Q: What is the starting design, and how does it sit on its target?
The target is a winged helix-turn-helix domain-containing protein from Parabacteroides: MIQTEEKLEILKQLEKQSNDPDIHIFSPHLLFEKSTKTLKYNGETIKLTRQQQQLLVAFCNAPENTCSINDLCNLVWKGCTVEENTIQQAISRLNITLKPLGLYIQYEFKDSYKLMFIEN
The binder is a nanobody, numbered sequentially along its chain: QVQLVESGGGVVQPGRSLRLSCAASGSISKFLIMGWYRQAPGKQRELVASIISVNGSTNYADSVKGRFTISRDNSKNTMYLQMNSLKPEDTAVYYCYALRLIGAYPSVENVELYWGQGTQVTVSS

Folding the sequences together gives this model.
């Protein structure tokens, strides 16, 4: 209980100290600036397509970094009907970029995807 | 588990300087944030300074701004607190801390919090 409160306080400090309220910190090396949709690894900008930027925004805003297929359709494809295979291919392409950075998006049960951390 | 060991504390006269070190037993590259708290007798502990790994951003308590500087050396797995122009009110036990990411994203269940044992800093004439 006390350690949980200490962790929460320090996590809030981490968010405030990033100097940008729209910054999402994935790891000690990787951040995403939601307002500019900019991914940075060790201070270097990583090139992303517009669709990849929209995918990262969706996962950064989602509880536990988990998005349903319906959520992704609404958020990234603007409510247009898309087949699951289209979403899977978009995520597979994004994972080519993310895996060297220590992240990947994994399929979960109940037609959802979760952004995961890996140690390189 | 990661262990944090402080050193560099001591007794000094007002206006002098001290440099605290916090050596980690493992790589500090996995820490989201590291920093220093202090606790004076009879008072609540307070944040002194912190540094985040992702962009090196620092934060300081108002009472130490301009006098204290936090830094780190990843190759030595060590964090430092340079304390200049020390005042009697800086007298406290100084604790280093670090928050390590152990899961997919920063959350209470995906982080571990480590504390050092503390080092005494006494500023008196």
């Amino acid at each position: 209980m006390i350690q949980t409160e200490e962790k929460l306080e320090i996590l809030k400090q981490l968010e405030k100290q990033s100097n940008d309220p729209d910054i999402h910190i994935f790891s000690p090396h990787l951040l995403f600036e939601k307002s500019t949709k900019t991914l940075k690894y060790n201070g270097e900008t990583i090139k992303l397509t517009r669709q990849q930027q929209q995918l990262l925004v969706a996962f950064c805003n989602a509880p536990e970094n988990t998005c349903s297929i319906n959520d992704l359709c609404n958020l990234v494809w603007k409510g247009c009907t898309v087949e699951e295979n289209t979403i899977q291919q978009a995520i597979s392409r994004l994972n080519i970029t993310l895996k060297p950075l220590g992240l990947y998006i994994q399929y979960e049960f109940k037609d959802s995807y979760k952004l995961m951390f890996i140690e390189n | 588990q990661v262990q944090l060991v402080e050193s560099g504390g001591g007794v000094v006269q007002p206006g002098r300087s001290l440099r605290l070190s916090c050596a980690a037993s493992g790589s500090i590259s996995k820490f989201l944030i590291m920093g220093w708290y202090r606790q004076a007798p009879g008072k609540q502990r307070e944040l002194v300074a912190s540094i985040i790994s992702v962009n090196g951003s620092t934060n300081y308590a108002d009472s130490v701004k301009g006098r204290f500087t936090i830094s780190r050396d990843n190759s030595k797995n060590t964090m430092y607190l340079q304390m200049n122009s020390l005042k009697p009110e800086d007298t406290a036990v100084y604790y280093c801390y670090a928050l390590r990411l152990i899961g997919a994203y920063p959350s209470v269940e995906n982080v571990e919090l480590y504390w050092g044992q503390g080092t005494q800093v006494t500023v008196s004439s």

A: Every structure and binding effect here is computed, not measured. The binder's CDR3 and nearby framework lie along the target's first helix, around Glu6, Lys7 and Ile10. CDR1 and CDR2 cover that helix's far end, around Gln17, and the strand and loop from Ile25 to Leu31.

Q: Take S50E with N55S, both in CDR2. Ser50 hydrogen-bonds to the target's Gln13 and Gln17, while Asn55 only grazes its Leu31. Does this variant bind more poorly than the start?

A: Yes, predicted binding is weaker. Glu50 keeps the bond to Gln13 but only packs against Gln17, and Ser55 makes no steady contact. The binder's Ser57 also loses a backbone bond to Gln17, so the longer glutamate may disturb that polar network.

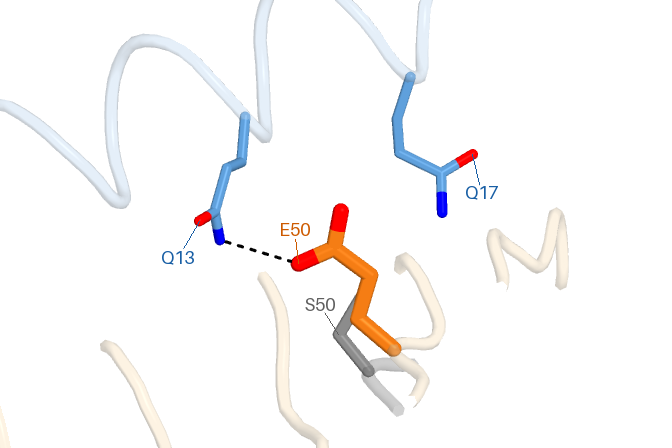
S50E beside the target's Gln13 and Gln17, with the old side chain gray, the new one orange and target residues blue. Only one of the repeated predictions is pictured each time, with dashes for its possible hydrogen bonds; a bond that most other predictions lack is treated as absent in the text.

Q: Lys30 in CDR1 forms a salt bridge with the target's Glu119, and Ile52 in CDR2 packs against its Leu14, Gln17 and Ser18. Do K30Y and I52T improve or spoil binding?

A: They are predicted to spoil it. Tyr30 rests on the target's Pro28 and His29, and Thr52 reaches only Gln17. The binder's Val54 also loses part of its hold on the target's loop. Smaller, more polar threonine may leave Leu14 poorly covered.

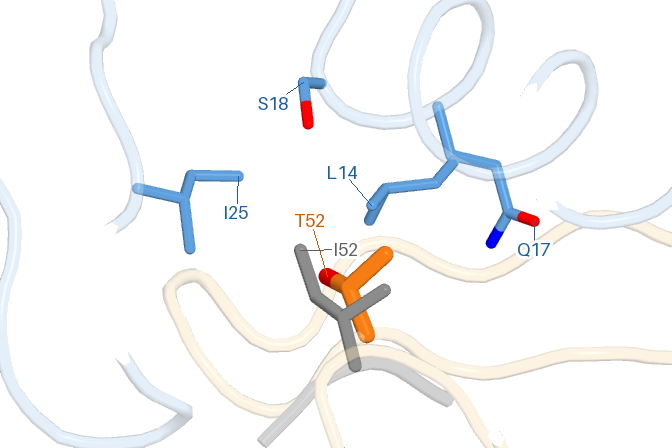
I52T with the target's Leu14, Gln17, Ser18 and Ile25.

Q: Val54 in CDR2 nestles among the target's Ile25 and Pro28 to Leu31, bonding backbone to backbone with Pro28. Leu101 in CDR3 touches the target's Ser27 and Phe117. Do V54L and L101Q make the binder stick better?

A: No, computed binding gets worse, and the binder's placement becomes uncertain. Leucine may fit the valine's niche badly, or glutamine may be too polar for Phe117.

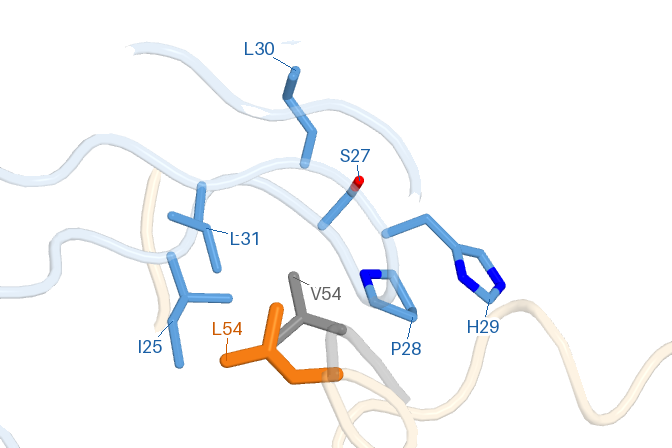
V54L with the target's Ile25 and Ser27 to Leu31.

Q: Phe31 in CDR1 brushes the target's Pro28. Leu113 in CDR3 lies on its Glu6, Lys7 and Ile10, with a backbone bond to Gln3. What is the effect of F31L with L113Q?

A: Unfavourable: modelled binding suffers, with no reliable pose. Glutamine plausibly covers Ile10 less well, though Phe31 could matter for its own loop's shape.

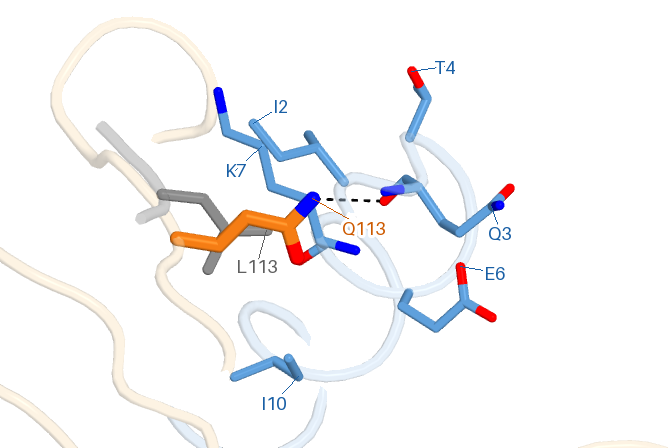
L113Q with the target's Ile2, Gln3, Thr4, Glu6, Lys7 and Ile10.

Q: V54F alters the valine in the target's Pro28 loop, and R100Y replaces a CDR3 arginine that hardly reaches the target's Glu119. Is binding poorer than in the best design so far, still the start?

A: Yes, it is expected to be poorer, and no trustworthy pose emerges. An aromatic ring may crowd the valine's niche, but the lost arginine could contribute too.

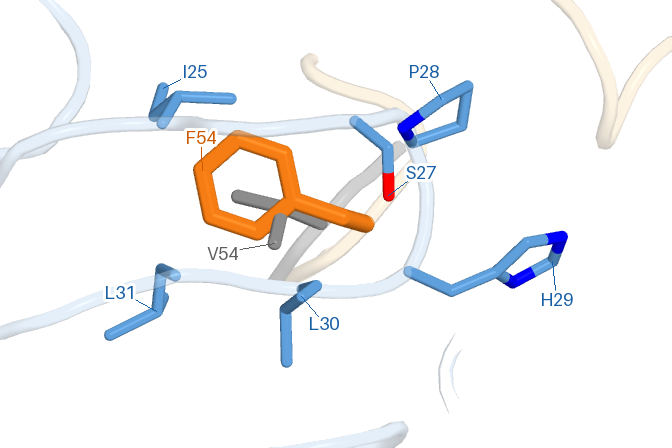
V54F, laid onto the earlier design's pose, with the target's Ile25 and Ser27 to Leu31.

Q: Ile28 in CDR1 has no steady target contact, while Ile52 covers the target's Leu14, Gln17 and Ser18. Do I28L and I52N help or harm?

A: They harm predicted binding and leave the pose unresolved. Asparagine, like threonine, puts a polar group where a hydrocarbon meets Leu14, a plausible cost.

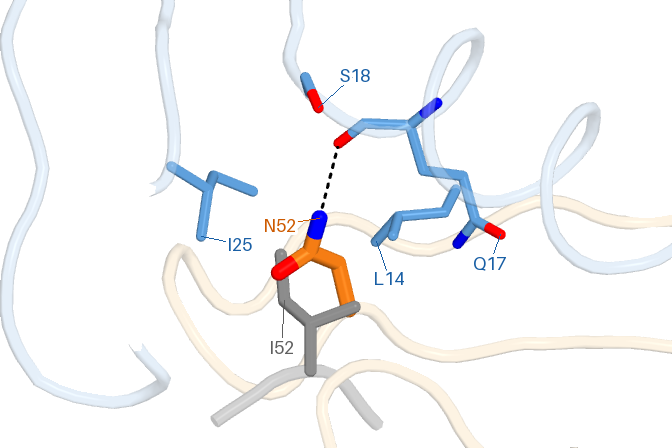
I52N with the target's Leu14, Gln17, Ser18 and Ile25.

Q: Ser53 in CDR2 touches the target's Pro28. Val111 in CDR3 packs against its Lys7 and Leu11, with a backbone bond to Lys7. Do S53Y and V111E tighten binding?

A: No, predicted binding is far worse, without a dependable pose. Glutamate might pair with Lys7, but it would also bring charge against nonpolar Leu11. Tyrosine may be too bulky beside Pro28.

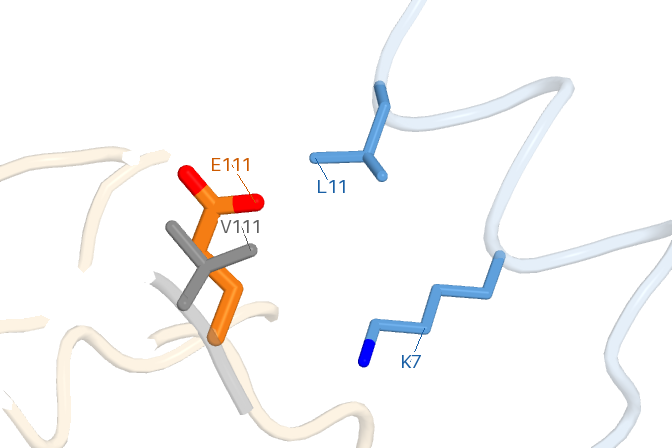
V111E with the target's Lys7 and Leu11.

Q: Leu32 in CDR1 sits against the target's Leu14, Ser27 and Pro28, and Ser53 shares that proline. How would you characterise L32Y with S53W?

A: Strongly unfavourable in the prediction, with no settled placement. Two large rings probably overfill the space around Pro28.

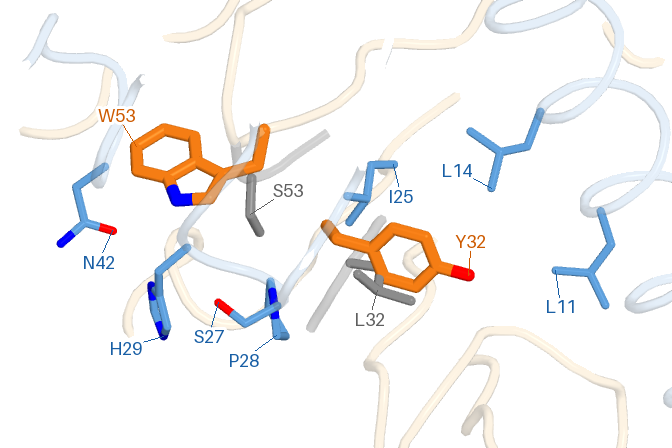
L32Y and S53W with the target's Leu11, Leu14, Ile25, Ser27, Pro28, His29 and Asn42.

Q: Now L32Y, at that same packed leucine, comes with S29A in CDR1, where serine makes a backbone hydrogen bond with the target's His29. Does this variant bind more poorly?

A: Yes, modelled binding drops and the pose is again unclear. Alanine can keep backbone bonds, so suspicion falls on the tyrosine, though it never appears alone.

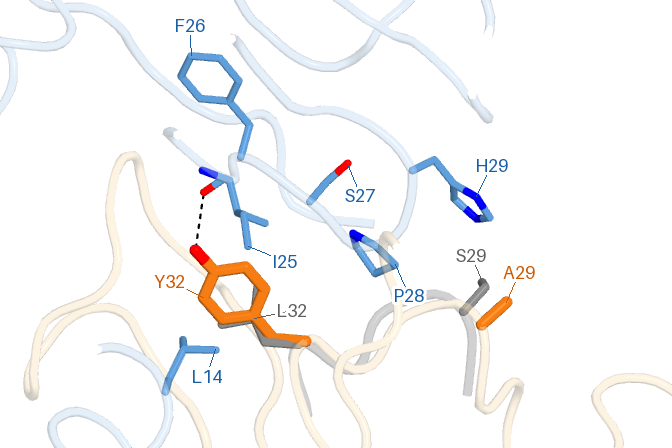
L32Y and S29A with the target's Leu14 and Ile25 to His29.

Q: K30S removes the lysine paired with the target's Glu119, and S53N replaces the serine against its Pro28. Do they improve or spoil binding?

A: Seemingly neither: computed binding is about the same, so the start stays. Ser30 only skims Pro28, Asn53 still packs against it, and some CDR3 contacts slip. The salt bridge appears dispensable, perhaps because water competes for exposed charges.

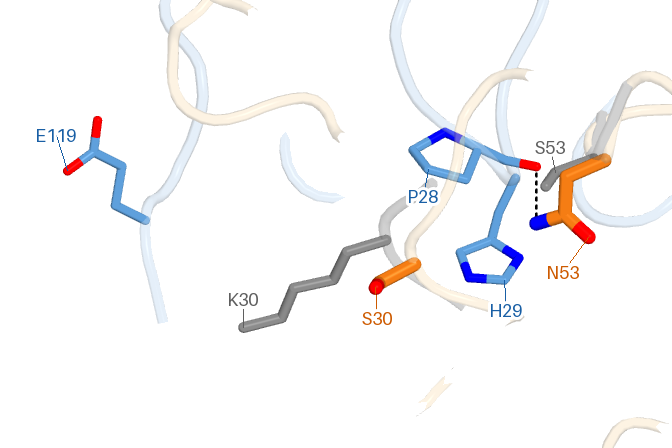
S53N and K30S with the target's Pro28, His29 and Glu119.

Q: K30N changes that salt-bridging lysine, and P106I replaces a CDR3 proline resting on the target's Ile25. Does the binder stick better?

A: Yes, predicted binding improves, and both changes are carried forward in the best design so far. Asn30 hydrogen-bonds to the target's His29, and Ile106 keeps the Ile25 contact. The binder's Ala104 gains a backbone-to-backbone bond with the target's Phe117. Removing proline's rigid ring may let CDR3 settle there, but either change could be responsible.

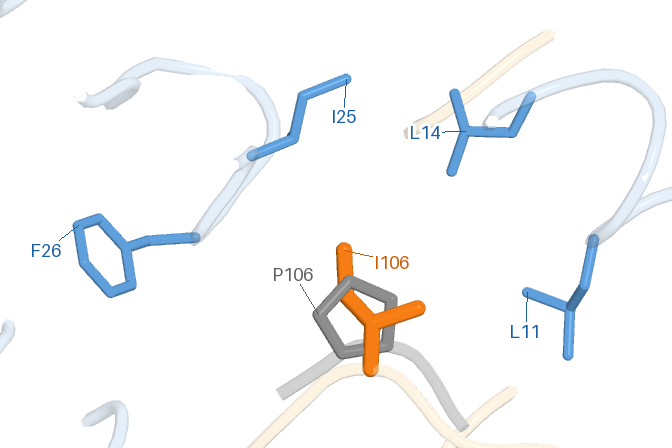
P106I with the target's Leu11, Leu14, Ile25 and Phe26.

Q: In that design, Ile52 touches the target's Leu14 and Gln17, and Val111 its Lys7 and Leu11. What do I52T and V111I do?

A: Modelled binding suffers greatly, and no credible pose remains. Threonine may again cover Leu14 poorly, or even a slightly larger side chain may crowd position 111.

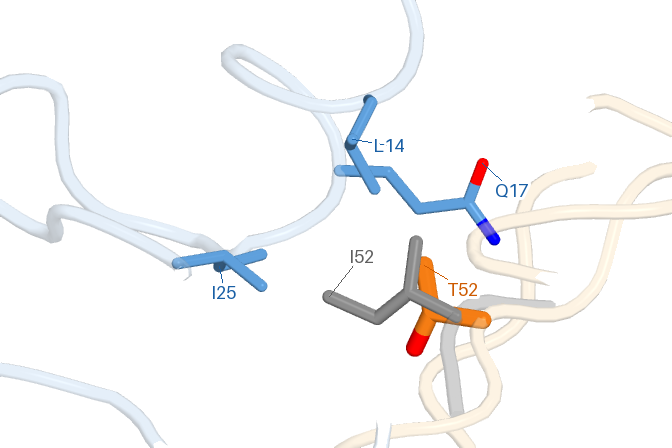
I52T with the target's Leu14, Gln17 and Ile25.

Q: V111Y and L113S change the CDR3 pair lying over the target's Glu6, Lys7, Ile10 and Leu11. Is binding poorer than in the best design so far?

A: Yes, it is predicted to be much poorer, with the placement in doubt. Tyrosine may be too large against the helix, and serine too short to cover Ile10.

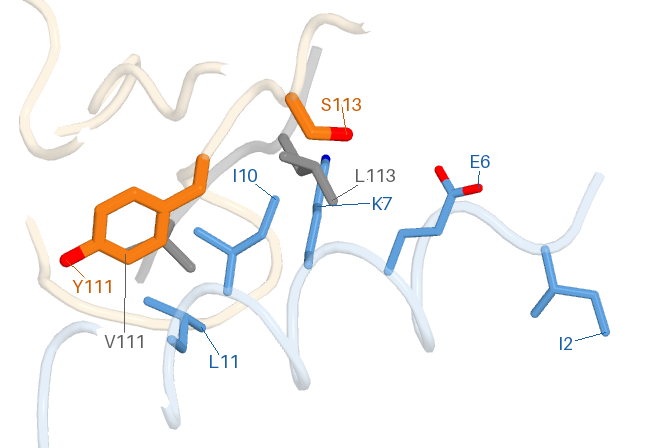
L113S and V111Y with the target's Ile2, Glu6, Lys7, Ile10 and Leu11.

Q: Ser50 hydrogen-bonds to the target's Gln17, and Leu113 lies on its Glu6, Lys7 and Ile10. Do S50R and L113S help or harm?

A: They harm computed binding severely. Arg50 packs against the target's Gln13 and Gln17 and keeps only the backbone bond, while Ser113 reaches just Lys7. The binder's Leu32, Ile33 and Leu47 also lose helix contacts, suggesting a loosened fit along the helix.

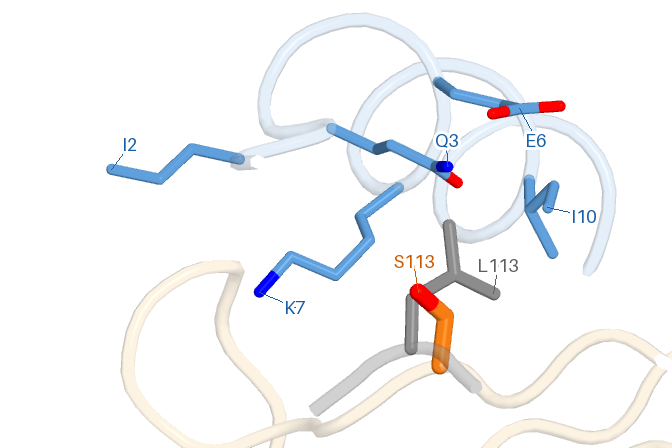
L113S with the target's Ile2, Gln3, Glu6, Lys7 and Ile10.

Q: Asn59 in CDR2 packs against the target's Gln17, and Gly103 in CDR3 scarcely meets its Phe117. Do N59S and G103E make the binder stick better?

A: Yes, predicted binding improves greatly, and both changes join the best design so far. Ser59 keeps the Gln17 contact and adds a hydrogen bond to the target's Gln13, so a short hydroxyl may suit these glutamines. Glu103 hardly touches the target, so contacts explain no role for it, and neither change can take sole credit.

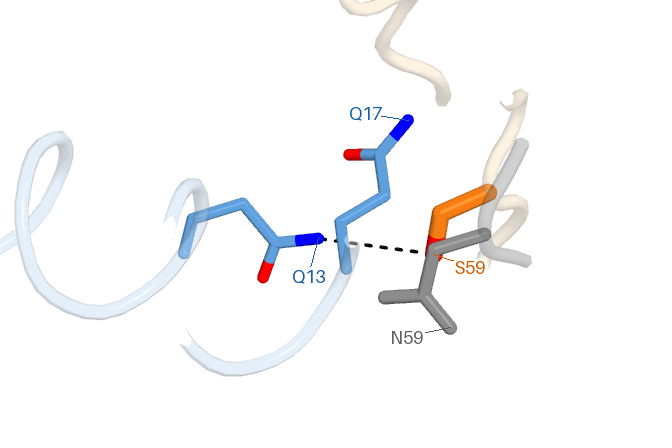
N59S with the target's Gln13 and Gln17.

Q: In CDR3, Tyr97 packs against the target's Ile10, and Ile106 against its Ile25. What is the effect of Y97I with I106Q?

A: Very unfavourable: expected binding falls sharply. Ile97 still meets Ile10, and the binder's framework gains helix contacts, but Gln106 finds no steady partner and Ala104 loses its bond to the target's Phe117. A polar residue at 106 may release this part of CDR3.

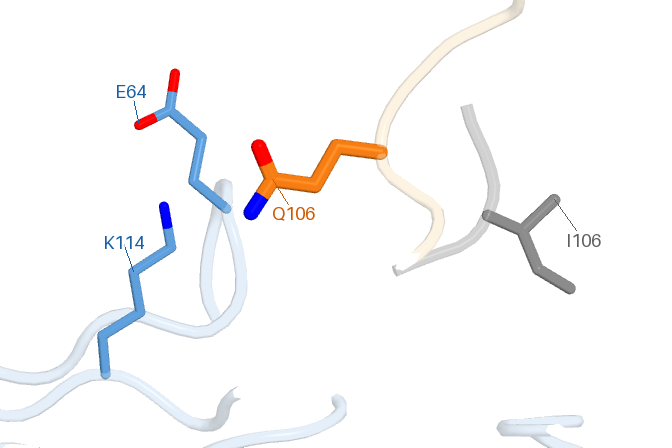
I106Q, with the old binder laid onto the new pose, and the target's Glu64 and Lys114.

Q: V54D changes the valine in the target's Pro28 loop, and S59N restores asparagine where serine contacts the target's Gln13 and Gln17. Does this variant bind more poorly?

A: Yes, far more poorly by prediction, with no convincing pose. Earlier designs dock with Asn59, which points to the cost of burying aspartate among nonpolar residues, although the reversion may add to the loss.

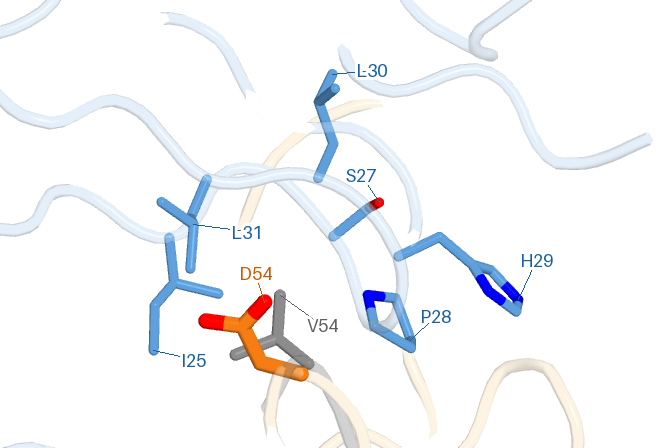
V54D, laid onto the earlier design's pose, with the target's Ile25 and Ser27 to Leu31.

Q: Which design is best overall?

A: The one carrying K30N, N59S, G103E and P106I. It has a confidently modelled interface and is predicted to bind far better than the start: QVQLVESGGGVVQPGRSLRLSCAASGSISNFLIMGWYRQAPGKQRELVASIISVNGSTSYADSVKGRFTISRDNSKNTMYLQMNSLKPEDTAVYYCYALRLIEAYISVENVELYWGQGTQVTVSS

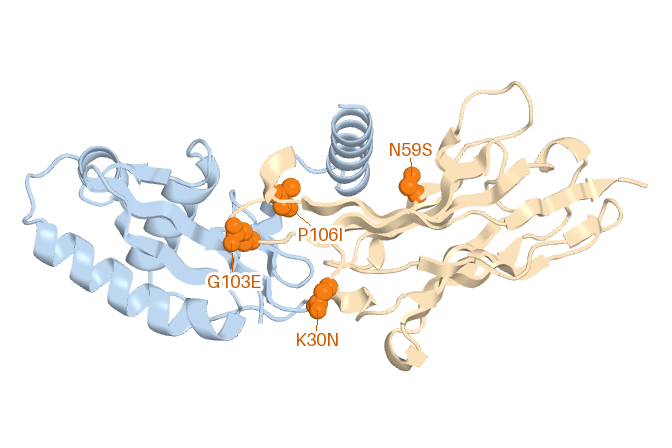
The whole final complex, with the target pale blue, the binder pale orange and side chains that differ from the start as orange spheres.

Q: What does this target want from a binder?

A: The predictions favour closely fitted aliphatic side chains: the binder's Leu32 and Ile52 on the target's Leu14, Val54 in its Pro28 loop, Ile106 on its Ile25, and Val111 and Leu113 along its first helix. The binder's Tyr97 and Leu99 cover the target's Ile10, while framework Arg45 and Trp115 engage its Glu6.

They also favour small polar residues at the binder's positions 50 and 59, facing the target's Gln13 and Gln17, and asparagine at 30, facing its His29. Because changes come in pairs, individual preferences remain inferences. The predictions argue against aromatic rings at the binder's positions 32, 53, 54 and 111, long charged side chains at 50, and polar or charged replacements at 52, 54, 106, 111 and 113.